Target, a DUF2283 domain-containing protein from Halobacteroidaceae: MMEIEFKVKVTYDQEADLGYIYLAEICEGEVEYSIKVEDKVLDFDGEGRLLGIEFLDGKAGLPKSLISKLEGEK

Starting antibody Fv: VH: EVKLVESGGGLVQPGGSLRLACATSGFTFEDYPMSWVRQPPGKALEWLGFIRNKENGETTEYSASVKGRFTISRDNSQSSLYLQMNTLRAEDSATYYCARYGLGPNSTILYWGQGTLVTVSA VL: DIVMTQSPSSLAVSAGEKVTMNCKSSQSLSEPGKSVNYLAWYQQKPGQSPKLLIYWADNRLSGVPDRFTGSGSGTDFALTISSVQAEDLAVYYCKQYYKGDTFGGGTKLEIK

Computed backbone of the complex, before any changes:
């Protein structure tokens, strides 16, 4: 079993209730296509690697631990 | 809260120039692409162009209607967006809106200012 | 450039009626074989700035009443208001954001 930990950037817009999780640094043009699954949008590069996740219903869709941390940061 | 406040509108003669500003607050300005959108009185919205965030080089793109005459710029230290308008024509008369995109790549315009009126009259 | 065409240009209905307005793009707003469509709907009430209602063609922004429904894919899109309220008096714009940004010409909704 291989296990690593690394930091990801999580953004949340409280007024619009939108979230985005960057699973990698995303340069312009790197997102080749996107797939919507219910209230989430998955962004992929040209090799099919997942780059990030858009949360269209942020409070309901983001993990509770992330929402708690974002609220605690403020 | 996200706030966008345009200023600098007014009356100008054809062939003249005008510089619009948009003061922003409530978000980390340098992280977001920004846009200018105009609306002539009683007419449809027209996207004019945008400027990329700092991470993506702050490069600009313009609609064909204003390319070569208008320049979008930003000052991230002052959280401000600008529109330099040169060689103004009567058809440039409109309310000019400052706009901010949403989160992540490939987002759409999410926040709008109240607009500033530009009148180009002979 | 992608051209966006809205129809009708205006319509008037009584409160409580269902309305549908249409938006067509000159090019597909989706990647081939993918489920997303880069289409947004904006509402502009008299004397106000536009407000985002719907994006990704069918996703309502938080706080938008559920009587507003976006639908369609590819080149043909619609905004439906299931039971029109007096406060829905506005011009509605579609906008593509697949390649650049382009607004449609708008549909003015009036309440009799």
């Amino acid at each position: 079993m291989m296990e690593i930990e690394f930091k990801v950037k999580v953004t949340y817009d409280q007024e619009a209730d939108l979230g985005y999780i960057y699973l990698a640094e995303i340069c312009e043009g790197e997102v080749e296509y996107s797939i919507k699954v219910e209230d989430k949008v998955l962004d992929f590069d040209g090799e099919g690697r997942l780059l990030g996740i858009e949360f269209l219903d942020g409070k309901a869709g983001l993990p509770k631990s992330l929402i708690s941390k974002l609220e605690g940061e403020k | 809260e996200v706030k966008l406040v345009e200023s600098g509108g007014g009356l100008v003669q054809p062939g003249g120039s005008l510089r619009l500003a948009c003061a922003t607050s409530g978000f980390t300005f340098e992280d977001y692409p920004m846009s200018w959108v105009r609306q002539p009185p009683g007419k449809a919205l027209e996207w004019l162009g945008f400027i990329r965030n700092k991470e993506n080089g702050e490069t600009t793109e313009y609609s064909a209607s204003v390319k070569g005459r208008f320049t979008i710029s930003r000052d991230n230290s002052q959280s401000s967006l600008y529109l330099q308008m040169n060689t103004l024509r009567a058809e440039d008369s409109a309310t000019y809106y400052c706009a901010r995109y949403g989160l992540g790549p490939n987002s759409t315009i999410l926040y709008w200012g109240q607009g500033t009126l530009v009148t180009v009259s002979a | 450039d992608i051209v966006m065409t809205q129809s009708p240009s205006s319509l008037a209905v009584s409160a409580g009626e269902k309305v549908t307005m249409n938006c067509k793009s000159s090019q597909s707003l989706s990647e081939p074989g993918k489920s997303v469509n880069y289409l947004a709907w904006y509402q502009q009430k008299p004397g106000q700035s536009p407000k985002l209602l719907i994006y990704w063609a069918d996703n309502r922004l938080s706080g938008v009443p559920d009587r507003f429904t976006g639908s369609g894919s590819g080149t043909d899109f619609a905004l439906t208001i299931s039971s029109v309220q007096a406060e829905d008096l506005a011009v509605y714009y579609c906008k593509q954001y697949y390649k650049g940004d382009t607004f449609g010409g708008g549909t003015k909704l009036e309440i009799k």

The site was mostly β-strand. The heavy chain covered target Thr11 to Tyr20 and the loop around Glu28, while the light chain met target Tyr33 to Lys36, Glu54 and Leu56. Numbering is sequential along each chain, and antibody residues are marked heavy or light. All structures and binding effects were computed, and none was tested experimentally.

## Step 1: Heavy 111, light 61

Mutating heavy tyrosine 111 to glutamine and light leucine 61 to methionine loosened predicted binding. The tyrosine had hydrogen-bonded to target Asp13 and lain against Glu15, and the leucine had touched target Leu18. The mutant could not be placed reliably, so its contacts were unknown. The starting design remained the template, the best design so far.

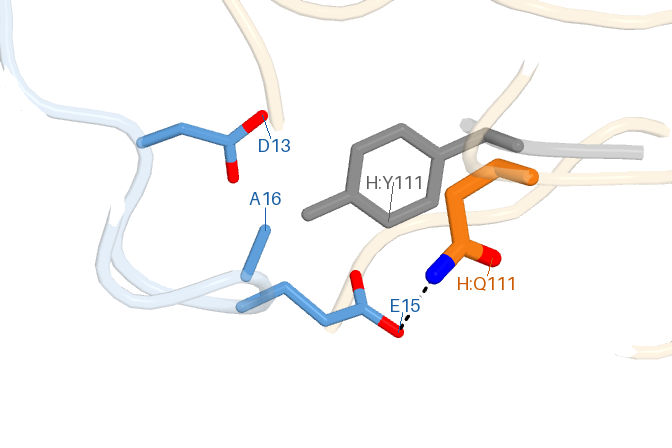
Heavy tyrosine 111 (gray) to glutamine (orange), with target Asp13, Glu15 and Ala16 (blue). These views use one predicted model apiece and draw its polar contacts as dashes; the description keeps to bonds found in a majority of the models.

## Step 2: Light 34

Against the template, light lysine 34 to aspartate was predicted to bind better, and was kept. The aspartate still rested on target Tyr33 but added a hydrogen bond to the Ser34 backbone. Next door, light Ser35 paired backbones with target Ser34 and met Ile35. This closer fit to the strand apparently outweighed some packing lost elsewhere.

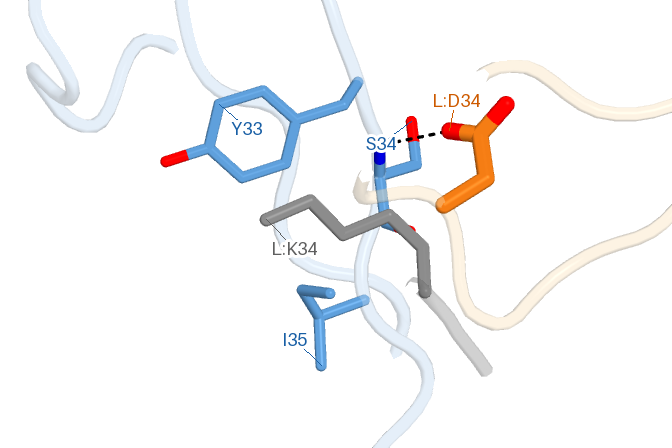
Light lysine 34 to aspartate, with target Tyr33, Ser34 and Ile35.

## Step 3: Light 99

With light lysine 99 mutated to serine, affinity was expected to hold steady. Neither side chain made lasting contact with the target, and the lysine stayed.

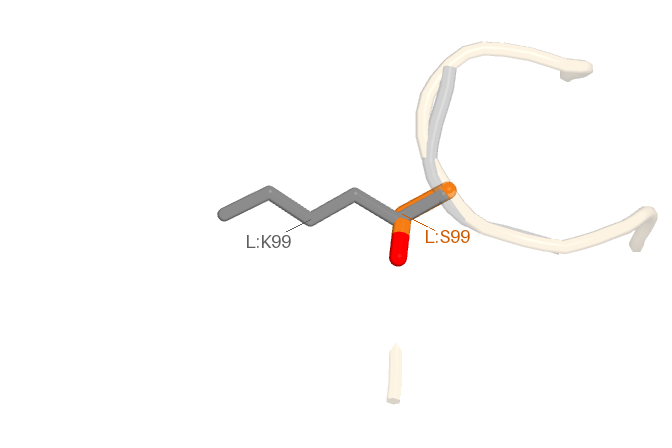
Light lysine 99 to serine, with no target residue close enough to draw.

## Step 4: Heavy 110, light 55

Modeling suggested that heavy leucine 110 to tyrosine, with light tyrosine 55 to lysine, cost a great deal of affinity. The original residues had covered target Ala16 and Leu56, respectively. Extra bulk and charge may have suited these nonpolar spots poorly, but no dependable complex emerged to show it. Both mutations were dropped.

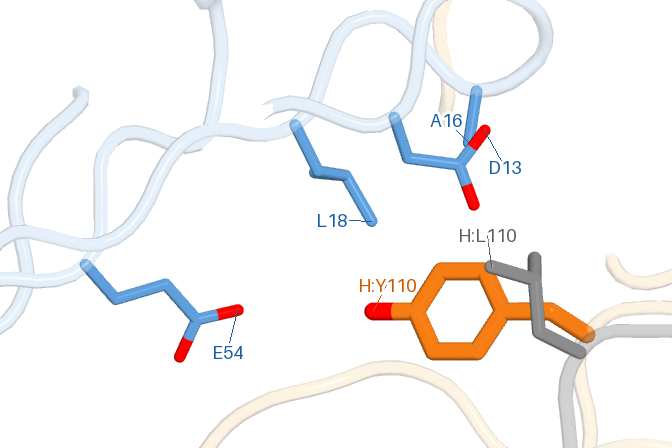
Heavy leucine 110 to tyrosine, with target Asp13, Ala16, Leu18 and Glu54.

## Step 5: Light 34 and 55

Light aspartate 34 to tryptophan, with light tyrosine 55 to valine, hurt predicted binding and was discarded. The tryptophan lay across target Tyr33 and Ile35, but the hydrogen bonds to the Ser34 backbone disappeared. The valine scarcely reached target Leu56, where the tyrosine had rested. Either loss could have been responsible.

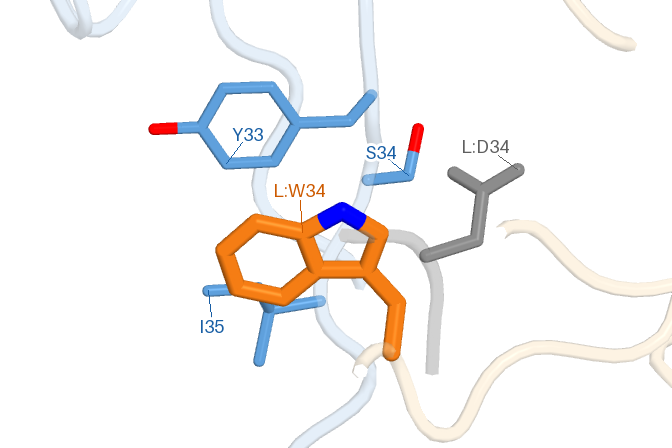
Light aspartate 34 to tryptophan, with target Tyr33, Ser34 and Ile35.

## Step 6: Light 59

Introducing light asparagine 59 to glycine left predicted binding steady and the template unchanged. The asparagine's contact with target Leu56 largely vanished, perhaps offset as light Tyr55 hydrogen-bonded to target Glu54 and heavy Leu110 reached target Leu18.

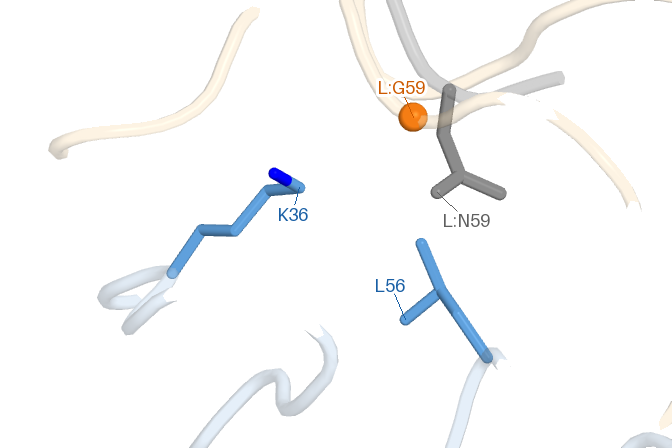
Light asparagine 59 to glycine, with target Lys36 and Leu56.

## Step 7: Heavy 103 and 111

Heavy leucine 103 to isoleucine, with heavy tyrosine 111 to tryptophan, was computed to bind worse than the template, and neither was kept. The isoleucine traded target Tyr12 and Asp13 for Tyr20, while the tryptophan preserved the tyrosine's contacts. Heavy Glu1 also approached the like-charged target Glu15. The β-branched isoleucine may have fitted less well, though it was never tried alone.

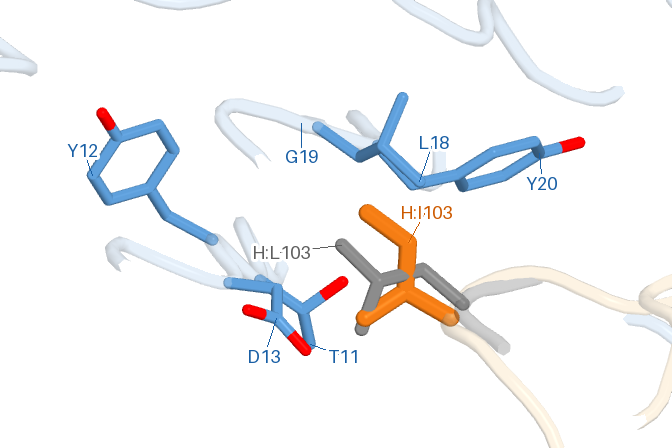
Heavy leucine 103 to isoleucine, with target Thr11 to Asp13 and Leu18 to Tyr20.

## Step 8: Light 31

With light glutamate 31 mutated to lysine, affinity was expected to rise, and this became the template. The glutamate had only grazed target Glu32, whereas the lysine hydrogen-bonded to its backbone. An amine can donate to a carbonyl as a carboxylate cannot, and positive charge probably suited this acidic neighbor.

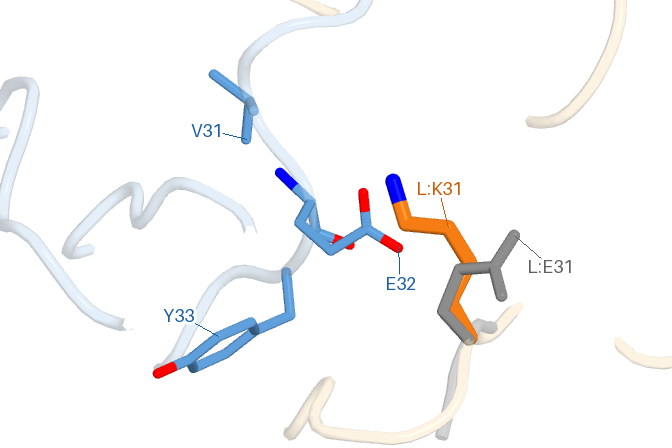
Light glutamate 31 to lysine, with target Val31, Glu32 and Tyr33.

## Step 9: Heavy 104

Modeling suggested that heavy glycine 104 to aspartate lowered affinity, so the glycine stayed. It had merely brushed target Tyr20 and Tyr22, while the aspartate pressed against target Tyr20 and Glu54, putting acid beside acid. Heavy Leu103 gained a backbone hydrogen bond to target Tyr22 but lost Tyr12, Asp13 and Leu18. Repulsion and crowding both seemed plausible causes.

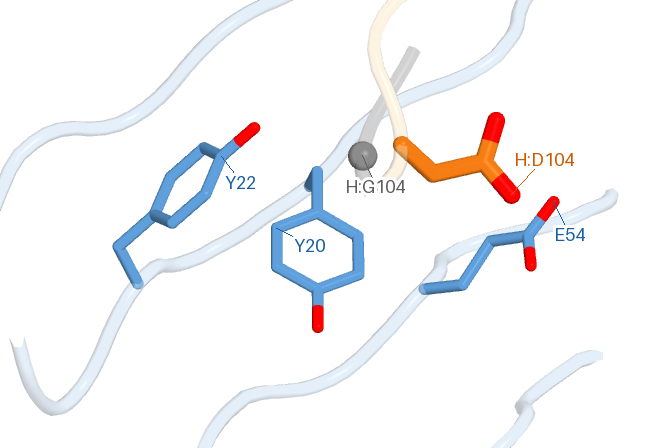
Heavy glycine 104 to aspartate, with target Tyr20, Tyr22 and Glu54.

## Step 10: Light 58

Light aspartate 58 to glutamate was neutral for predicted binding and was not adopted. The longer acid lost the salt bridge to target Lys36, suggesting that the bridge contributed little.

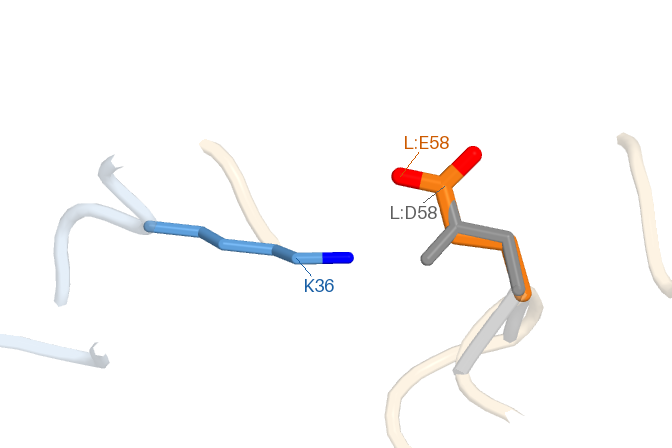
Light aspartate 58 to glutamate, with target Lys36.

## Step 11: Light 58 and 62

Introducing light aspartate 58 to glycine and light serine 62 to isoleucine left modeled binding about level. The isoleucine settled against target Ala16 and Asp17, which the serine had only skimmed, but the bridge to target Lys36 went and light Leu61 left target Leu18. Gains and losses may have canceled or all been small. The template stood.

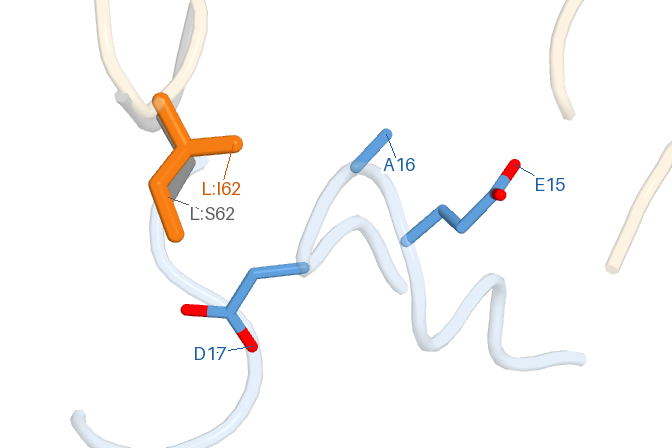
Light serine 62 to isoleucine, with target Glu15, Ala16 and Asp17.

## Step 12: Heavy 32, light 98

Compared with the template, heavy tyrosine 32 to phenylalanine plus light tyrosine 98 to leucine was predicted to bind better, and both were carried forward. Neither position consistently touched the target before or after, and light Leu61 lost contact with target Leu18. The contacts did not explain the gain, nor could either mutation be credited alone.

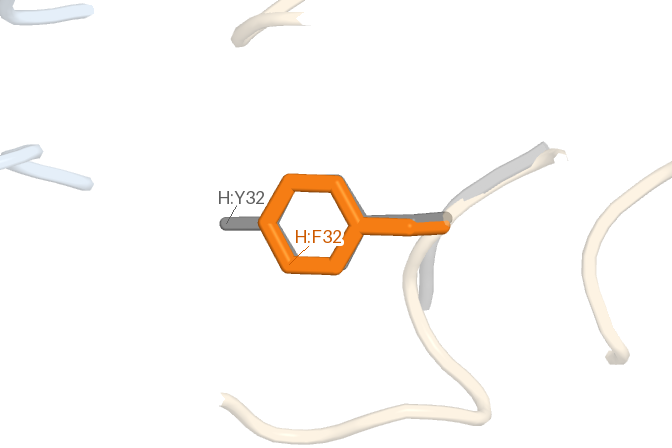
Heavy tyrosine 32 to phenylalanine, with no target residue close enough to draw.

## Step 13: Light 34

With light aspartate 34 returned to lysine, affinity was expected to fall sharply, so the aspartate stayed. Contact with target Tyr33 survived, but the backbone bonds to target Ser34 broke, as did one that light Lys31 had by then formed with target Val31. New contacts between heavy Asn56 and target Glu28 evidently did not compensate.

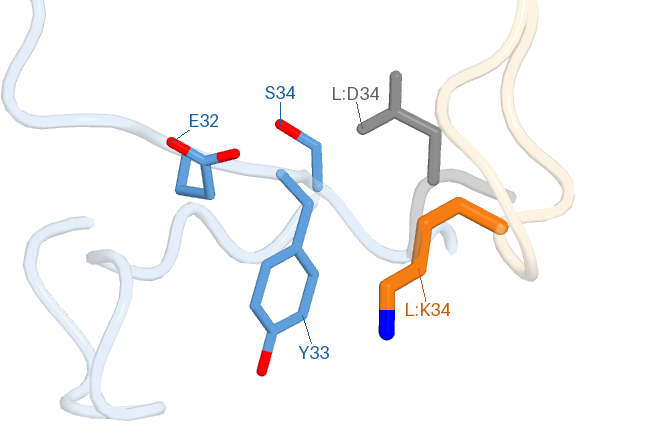
Light aspartate 34 to lysine, with target Glu32, Tyr33 and Ser34.

## Step 14: Light 35

Modeling suggested that light serine 35 to threonine preserved affinity. Threonine, which also bears a hydroxyl, kept the serine's contacts with target Ser34, Ile35 and Lys36, and light Val36 newly touched target Val41. The template retained serine.

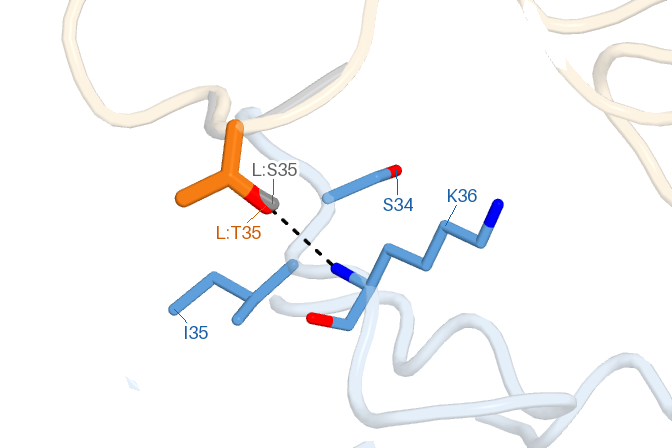
Light serine 35 to threonine, with target Ser34, Ile35 and Lys36.

## Step 15: Light 34

Light aspartate 34 to leucine hurt predicted binding badly and was dropped. Leucine resembles aspartate in shape and still touched target Tyr33, but its side chain cannot hydrogen-bond. The loop's bonds to target Ser34 and Val31 were lost, suggesting that packing alone could not hold it in place.

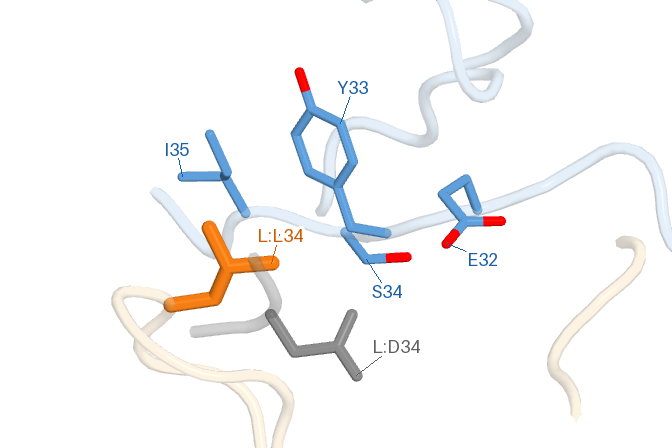
Light aspartate 34 to leucine, with target Glu32 to Ile35.

## The final design

The best design came from step 12: VH: EVKLVESGGGLVQPGGSLRLACATSGFTFEDFPMSWVRQPPGKALEWLGFIRNKENGETTEYSASVKGRFTISRDNSQSSLYLQMNTLRAEDSATYYCARYGLGPNSTILYWGQGTLVTVSA VL: DIVMTQSPSSLAVSAGEKVTMNCKSSQSLSKPGDSVNYLAWYQQKPGQSPKLLIYWADNRLSGVPDRFTGSGSGTDFALTISSVQAEDLAVYYCKQYLKGDTFGGGTKLEIK

It carried light Lys31, Asp34 and Leu98 and heavy Phe32, and was predicted to bind far better than the start, with a confidently modeled interface.

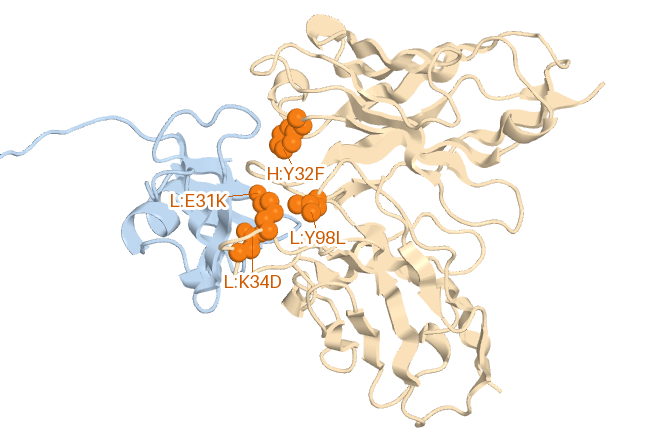
The final complex, with the target pale blue, the binder pale orange and the mutated side chains as orange spheres.

The predictions most clearly favored hydrogen bonds to the target backbone from Val31 to Lys36. That meant aspartate at light 34, lysine at light 31 and a small hydroxyl residue, serine or threonine, at light 35. Heavy Phe32 and light Leu98 were favored as a pair, while light 58, 59, 62 and 99 tolerated the substitutions tried.

Elsewhere, the modeled interface rested on heavy Arg100 and Tyr111 bonding to target Asp13, nonpolar heavy Leu103, Pro105 and Leu110, and aromatic light Tyr55 and Trp56 against target Leu56 and Glu54. These were mutated only in pairs or not at all, so their individual requirements remained uncertain. The predictions disfavored lysine or leucine at light 34, an acid at heavy 104 beside target Glu54, and every pair that replaced heavy Tyr111 or light Tyr55.